Student: The target is holo-[acyl-carrier-protein] synthase from Clostridium acetobutylicum: MIKGVGVDIIEINRVKNAIDRNYKFIEKLFSRREIAYIKAEKTKAQYIAGRFSAKEAVSKALGTGFRGFSFKNIEIHKDDLGKPIVVLNGGARAIAEGYGKYQVQLSISHDREKAIAYAVLEVF

The starting design is a 91-residue minibinder: SEEELFELREKASNALDDLIEDFAEKYAEDNEEELFELDNLFLRLAAVRPEKVEDLYKKIEKIIKKFPGLDKKKVKKFEKDFKAFKKEHLK

Predicted starting complex, target first:
């Protein structure tokens, strides 16, 4: 059953300015595993804005927002087909496991100005 | 201007980061949730919409008030820089 949904939209320029002006933005937003992915590809403000909105959307789908865990605890990876995969760690995982057996579905889209992410928390 | 707003946001972000470093040194071992919340608020400052700026400030202030051992100069600098950002952002 669907336990929660979350959506988030963000202006890419605000993320671009944060990246350009404060190196700790990336460090606080991403886990070490996620940073390795970013280094391996052509980094764009829209890619990072999509991941930021995705983590916000997932936190909303958990029903708590970012309470008791950090953005790093919601990792966004890709499968072999390029589909985003959510991996929850720490306090974020504890919340989701508290509902039972779970899965998080995620979709990310963007245009030139904005990124949007939609997350669904399924509990079985 | 748009450039002035970006500069004020950067100043507020740097002042908050300095305060978070002071918090982490003094309080993080026993207050991990407050550190997570401060880091999350730092990230949200980058994207905060005009109508949410006051709410963001109040959340940060609520945490800071709980910890009077924080460096007074850093607290005052954050308050000054964030208020300047807030004023310009609403224009």

How does it sit?

Tutor: All structures and outcomes here are computed, not measured. The binder's first helix pairs Glu10 with target Arg21, and Asp17 and Glu21 with target Lys24. Its second helix sets Leu43, Ala46 and Ala47 against a hydrophobic patch of target Ile10, Phe25, Leu29, Phe52 and Phe71, flanked by salt bridges.

Student: What does Glu7Lys + Arg44Tyr + Ala46Leu do to the binder? Glu7 grazes target Arg21, Arg44 forms a salt bridge with target Glu56, and Ala46 rests on target Phe25.

Tutor: The mutant ranks far worse, with no reliable placement on the target. A lost charge pair or crowding by leucine could be responsible, but the edits cannot be separated here.

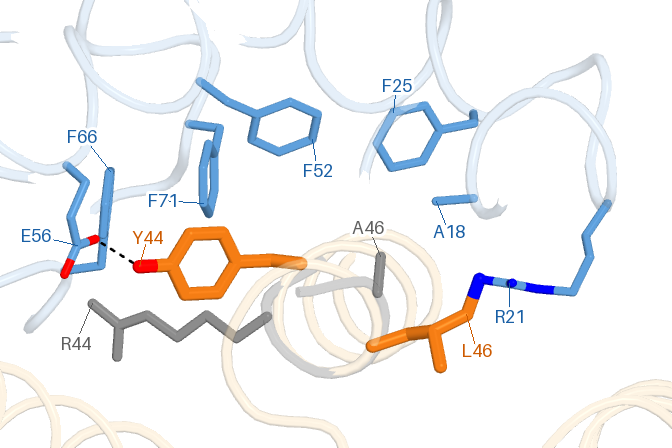
Arg44Tyr and Ala46Leu near target Phe25 and Glu56, with old side chains gray, new ones orange and target residues blue. Only one of the repeated predictions is pictured each time, with dashes for its possible hydrogen bonds; only those that persist from model to model count as bonds in the text.

Student: And Phe6Arg? Phe6 lies against target Asn17.

Tutor: It is predicted to bind far more weakly, and its position is uncertain. Another positive charge may be unwelcome near target Arg21, or the ring's packing may be missed.

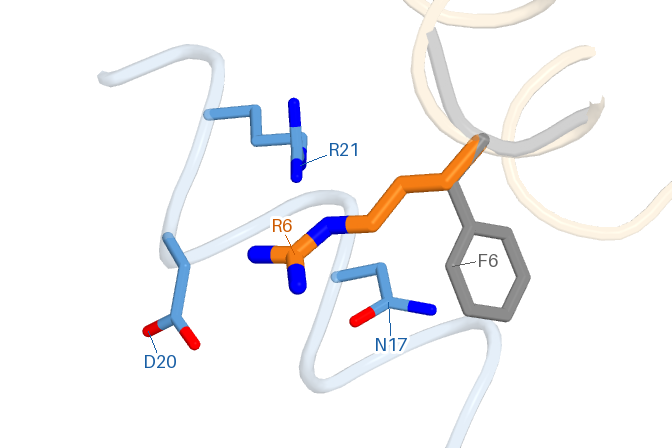
Phe6Arg laid onto the earlier pose, near target Asn17, Asp20 and Arg21.

Student: What about Asp17Gln + Glu33Gln + Ala47Trp? Asp17 pairs with target Lys24, Glu33 has no steady partner, and Ala47 touches target Ile10 and Phe52, its backbone hydrogen-bonding to target Arg14.

Tutor: This comes out behind in the prediction. Gln17 trades the salt bridge for a hydrogen bond to target Lys28, Gln33 meets target Gly68, and Trp47 adds packing against target Arg14 and Val15. Binder Val48 loses its backbone hydrogen bond to target Arg14, so the bulky tryptophan may displace its neighbor.

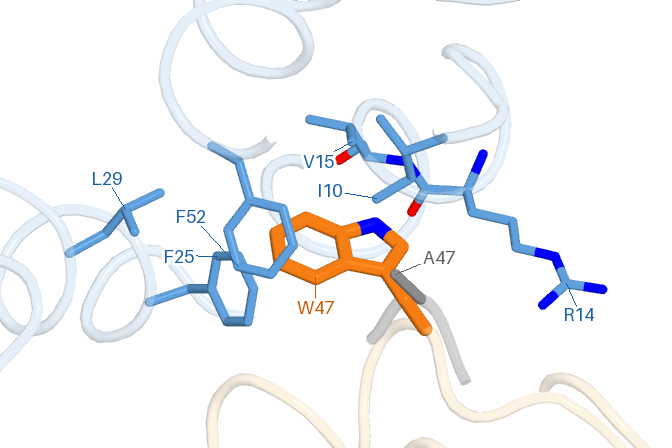
Ala47Trp among target Ile10, Arg14, Val15 and Phe52.

Student: How does Ala47Val fare in that same spot?

Tutor: It is predicted to bind far more tightly and becomes the working design. Val47 loses alanine's backbone hydrogen bond but keeps target Ile10 and Phe52 and adds packing against target Arg14, Val15 and Phe25. A compact branched side chain probably fills a hollow that alanine leaves partly empty.

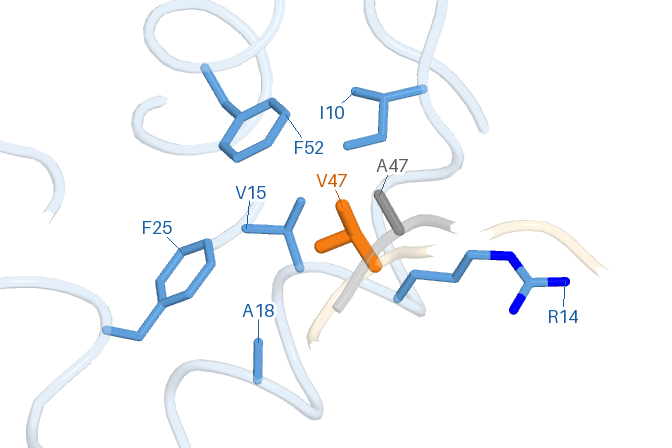
Ala47Val among target Ile10, Val15, Phe25 and Phe52.

Student: What of Asp39Gly? Asp39 makes a salt bridge with target Lys28.

Tutor: The mutant ranks far worse, without a trustworthy binding arrangement. Glycine removes the charge and tends to loosen helices, and either could explain it.

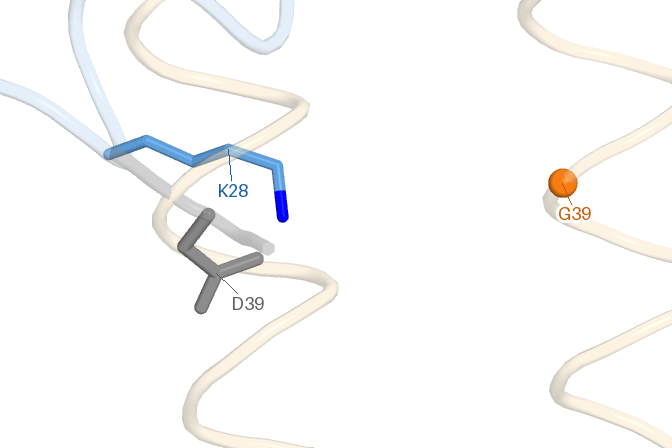
Asp39Gly laid onto the earlier pose, beside target Lys28.

Student: Take Glu33Asn + Phe42Ile + Val47Ile. Glu33 now touches target Gly68, Phe42 lies against target Asn22, Lys24 and Lys28, and Val47 occupies its hollow.

Tutor: That falls far behind in the prediction, and no dependable complex emerges. Losing the ring at 42 or overfilling the hollow are both plausible causes.

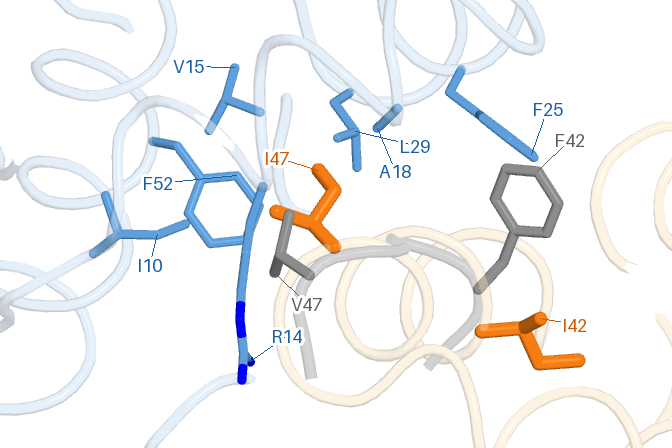
Val47Ile and Phe42Ile, with target Ile10, Phe25, Leu29 and Phe52.

Student: And Glu3Gln + Glu21Tyr + Asn40Phe? Glu3 pairs with target Arg21 and Glu21 with target Lys24. Asn40 touches target Phe66 and Phe71 and hydrogen-bonds to the target backbone at Phe69 and Phe71.

Tutor: It is predicted to bind worse, and it sits differently. Gln3 has no steady contact, Tyr21 leans on target Arg21, and Phe40 meets target Phe52 and Phe71. The new packing apparently fails to repay the lost salt bridges and hydrogen bonds.

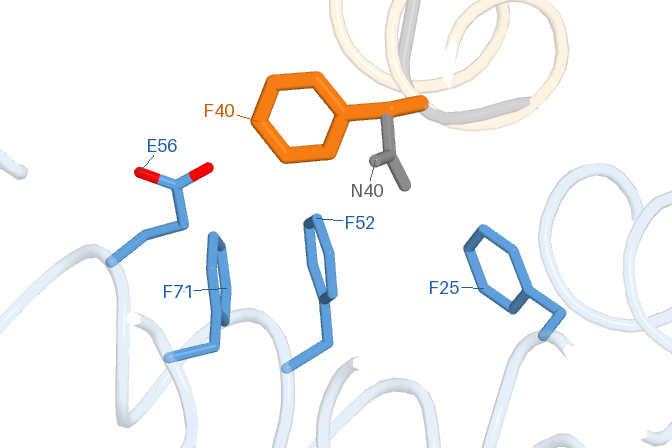
Asn40Phe near target Phe52 and Phe71, with the old binder laid onto the new pose.

Student: What if Glu21Asp shortens that partner of target Lys24?

Tutor: It ranks about the same and is not kept. Asp21 preserves the salt bridge, so either length seems to serve.

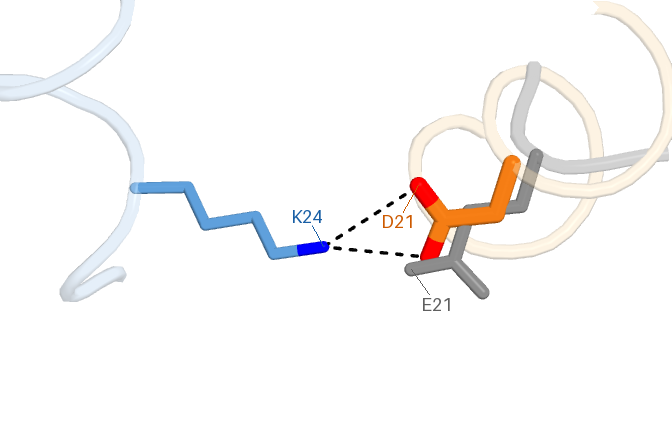
Glu21Asp beside target Lys24.

Student: How about Leu16Met + Leu43Phe + Val47Ile? Leu16 has no steady target contact, Leu43 nestles among target Phe25, Lys28, Leu29 and Phe71, and Val47 sits in the adjoining hollow.

Tutor: Predicted binding is far weaker, with no credible placement. The patch may lack room for larger side chains, though neither enlargement is tested alone.

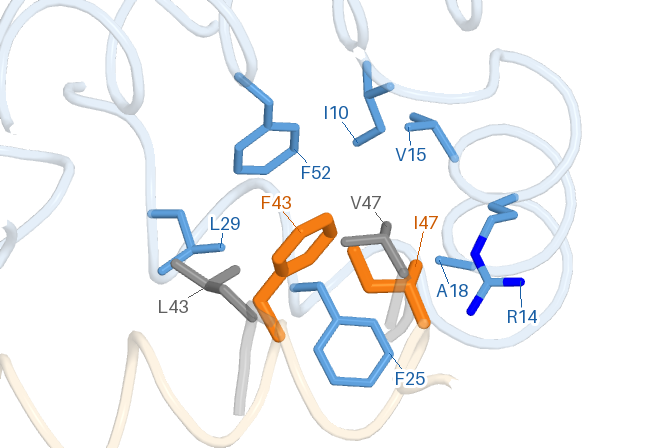
Leu43Phe and Val47Ile, with target Ile10, Phe25, Leu29 and Phe52.

Student: And Glu7Arg + Phe42Leu + Leu43Ala? Glu7 skims target Arg21, Phe42 covers target Asn22, Lys24 and Lys28, and Leu43 lies on the hydrophobic patch.

Tutor: This ranks far worse and leaves the complex unresolved. Trimming two neighboring hydrophobic residues probably sacrifices buried surface, although the charge reversal could contribute.

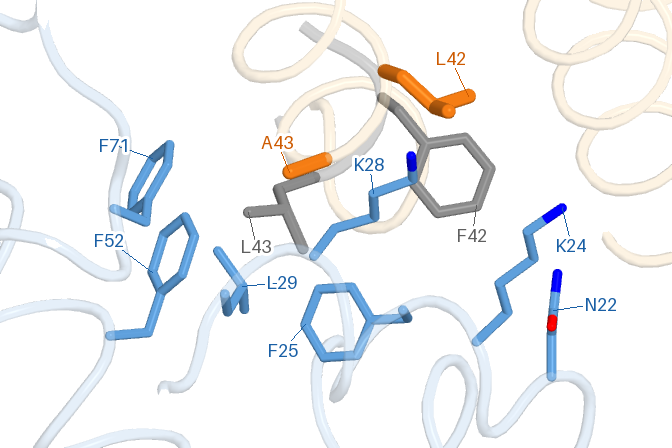
Leu43Ala and Phe42Leu, with target Lys24, Phe25, Lys28 and Phe71.

Student: What does Arg44Tyr do alone, replacing the partner of target Glu56?

Tutor: It comes out far behind in the prediction, with no settled position. This single edit is enough, which suggests that the salt bridge anchors the second helix.

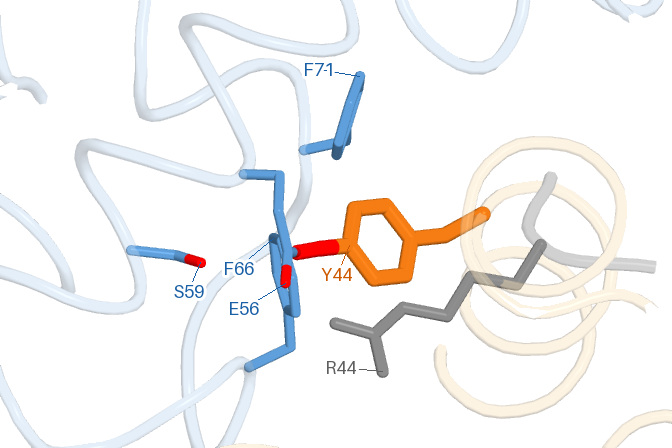
Arg44Tyr near target Glu56, Ser59, Phe66 and Phe71.

Student: Consider Glu10Asp + Asp17Gln + Phe42Tyr. The acids pair with target Arg21 and Lys24 respectively, and Phe42 touches target Asn22, Lys24 and Lys28.

Tutor: The mutant is predicted to bind better, and all three edits enter the working design. Asp10 and Tyr42 keep the old contacts, while Gln17 still touches target Lys24 and hydrogen-bonds to target Lys28. Binder Arg9 gains a hydrogen bond to target Asn17. These bonds may outweigh the lost salt bridges to target Lys24, but no single edit can take the credit.

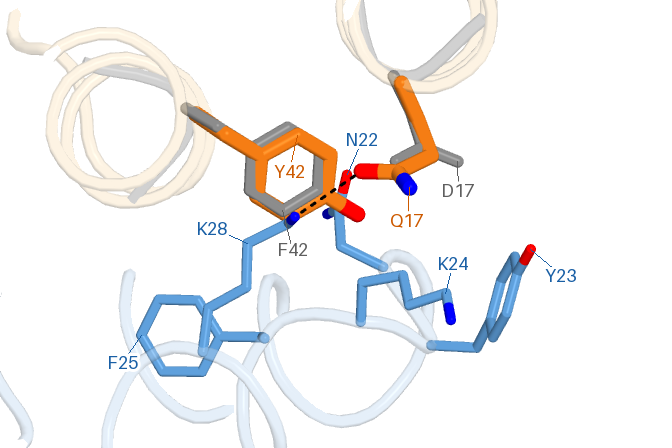
Phe42Tyr and Asp17Gln, with target Asn22, Lys24 and Lys28.

Student: What about Glu3Ile? Glu3 forms a salt bridge with target Arg21.

Tutor: It ranks worse. Ile3 finds no steady partner, and binder Val47 loses touch with target Phe25. The charge pair likely helps seat the binder.

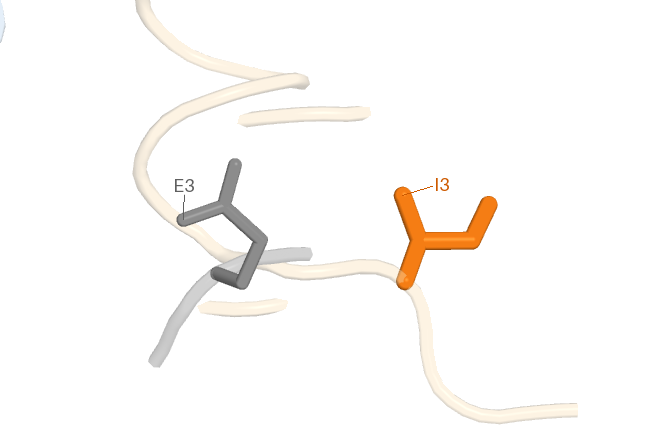
Glu3Ile with the old binder laid onto the new pose, and no target residue near enough to draw.

Student: And Glu33Lys, where the glutamate rests on target Gly68?

Tutor: The prediction is essentially unchanged, so Glu33 stays. Lysine makes the same contact, suggesting that charge matters little here.

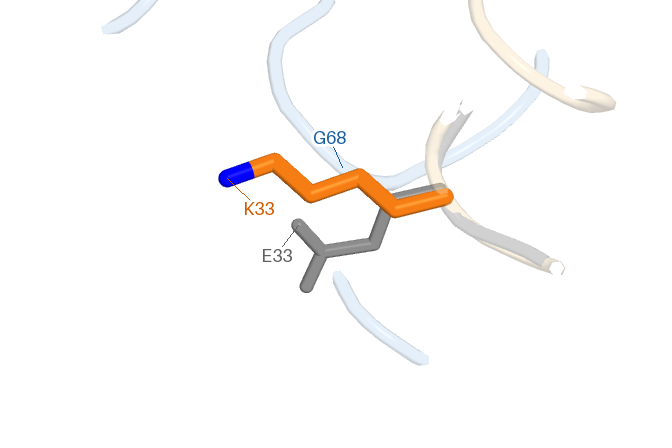
Glu33Lys beside target Gly68.

Student: How does Glu3Met + Tyr42Leu + Arg44Gln fare? Glu3 and Arg44 pair with target Arg21 and Glu56, and Tyr42 lies over target Asn22, Lys24 and Lys28.

Tutor: It is predicted to bind far worse and cannot be placed reliably. Removing those charge pairs is a likely cause, given the single edits at 3 and 44, and losing the ring may add to it.

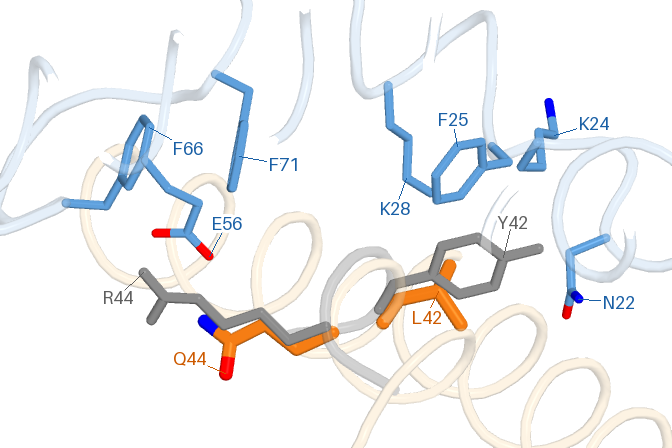
Tyr42Leu and Arg44Gln laid onto the earlier pose, near target Lys24, Lys28 and Glu56.

Student: What of Asp10Glu + Glu21Asp + Glu37Asn? Asp10 pairs with target Arg21, Glu21 now only brushes target Tyr23 and Lys24, and Glu37 has no steady contact.

Tutor: This comes out ahead in the prediction and becomes the working design. The restored Glu10 keeps the salt bridge, Asp21 has no steady partner, and Asn37 hydrogen-bonds to the backbone of target Gly68. Binder Tyr42 gains a bond to the backbone of target Tyr23, while Arg9 and Asn40 lose theirs to target Asn17 and Phe71. The new backbone bonds may help, though the edits' shares are unclear.

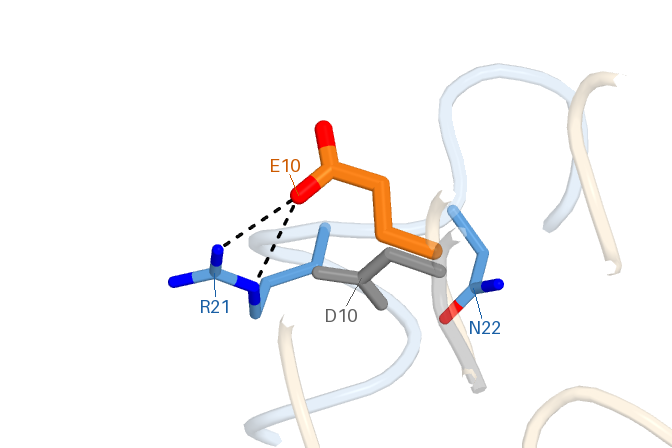
Asp10Glu beside target Arg21 and Asn22.

Student: And Phe6Leu + Tyr42Phe + Arg44Tyr? Phe6 touches target Asn17 and Arg21, Tyr42 hydrogen-bonds to the target backbone at Tyr23 and Lys24, and Arg44 pairs with target Glu56.

Tutor: The mutant ranks far worse, with no convincing fit. Arg44Tyr could account for that, given its effect alone, but losing the hydroxyl at 42 or the ring at 6 may also matter.

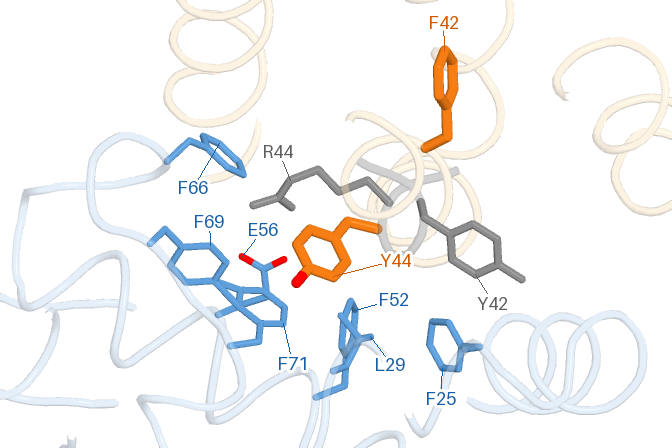
Arg44Tyr and Tyr42Phe, with target Phe25, Glu56, Phe66 and Phe71.

Student: Which design is best overall?

Tutor: The working design, carrying Asp17Gln + Glu21Asp + Glu37Asn + Phe42Tyr + Ala47Val, is predicted to bind far better than the start, with a confidently modelled interface.

Its sequence is: SEEELFELREKASNALQDLIDDFAEKYAEDNEEELFNLDNLYLRLAVVRPEKVEDLYKKIEKIIKKFPGLDKKKVKKFEKDFKAFKKEHLK

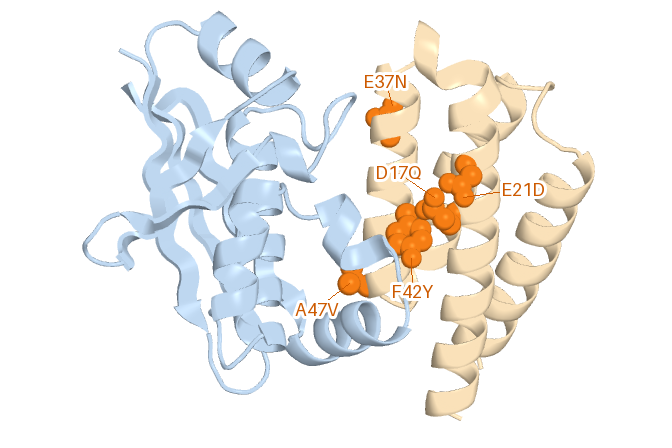
The whole final complex, with the target pale blue, the binder pale orange and side chains that differ from the start as orange spheres.

Student: So what does this target want from a binder?

Tutor: The predictions favor a closely fitted hydrophobic center, with binder Leu43 and Val47 on the patch around target Phe25. Valine at 47 is the clearest gain. Mutants with larger residues there, or a resized residue 43, rank worse, though always alongside other edits.

Around that center, they favor complementary charges: binder Arg44 for target Glu56, Asp39 for target Lys28, and acids at 3 and 10 for target Arg21. They also favor Phe6 and, on evidence from combined edits only, an aromatic ring at 42 and amides at 17, 37 and 40 that offer hydrogen bonds. Binder position 21 accepts either acid, and 33 tolerates a charge reversal. The predictions argue against arginine at 6, against stripping the charges at 3, 39 or 44 and, more tentatively, against overfilling the hydrophobic patch.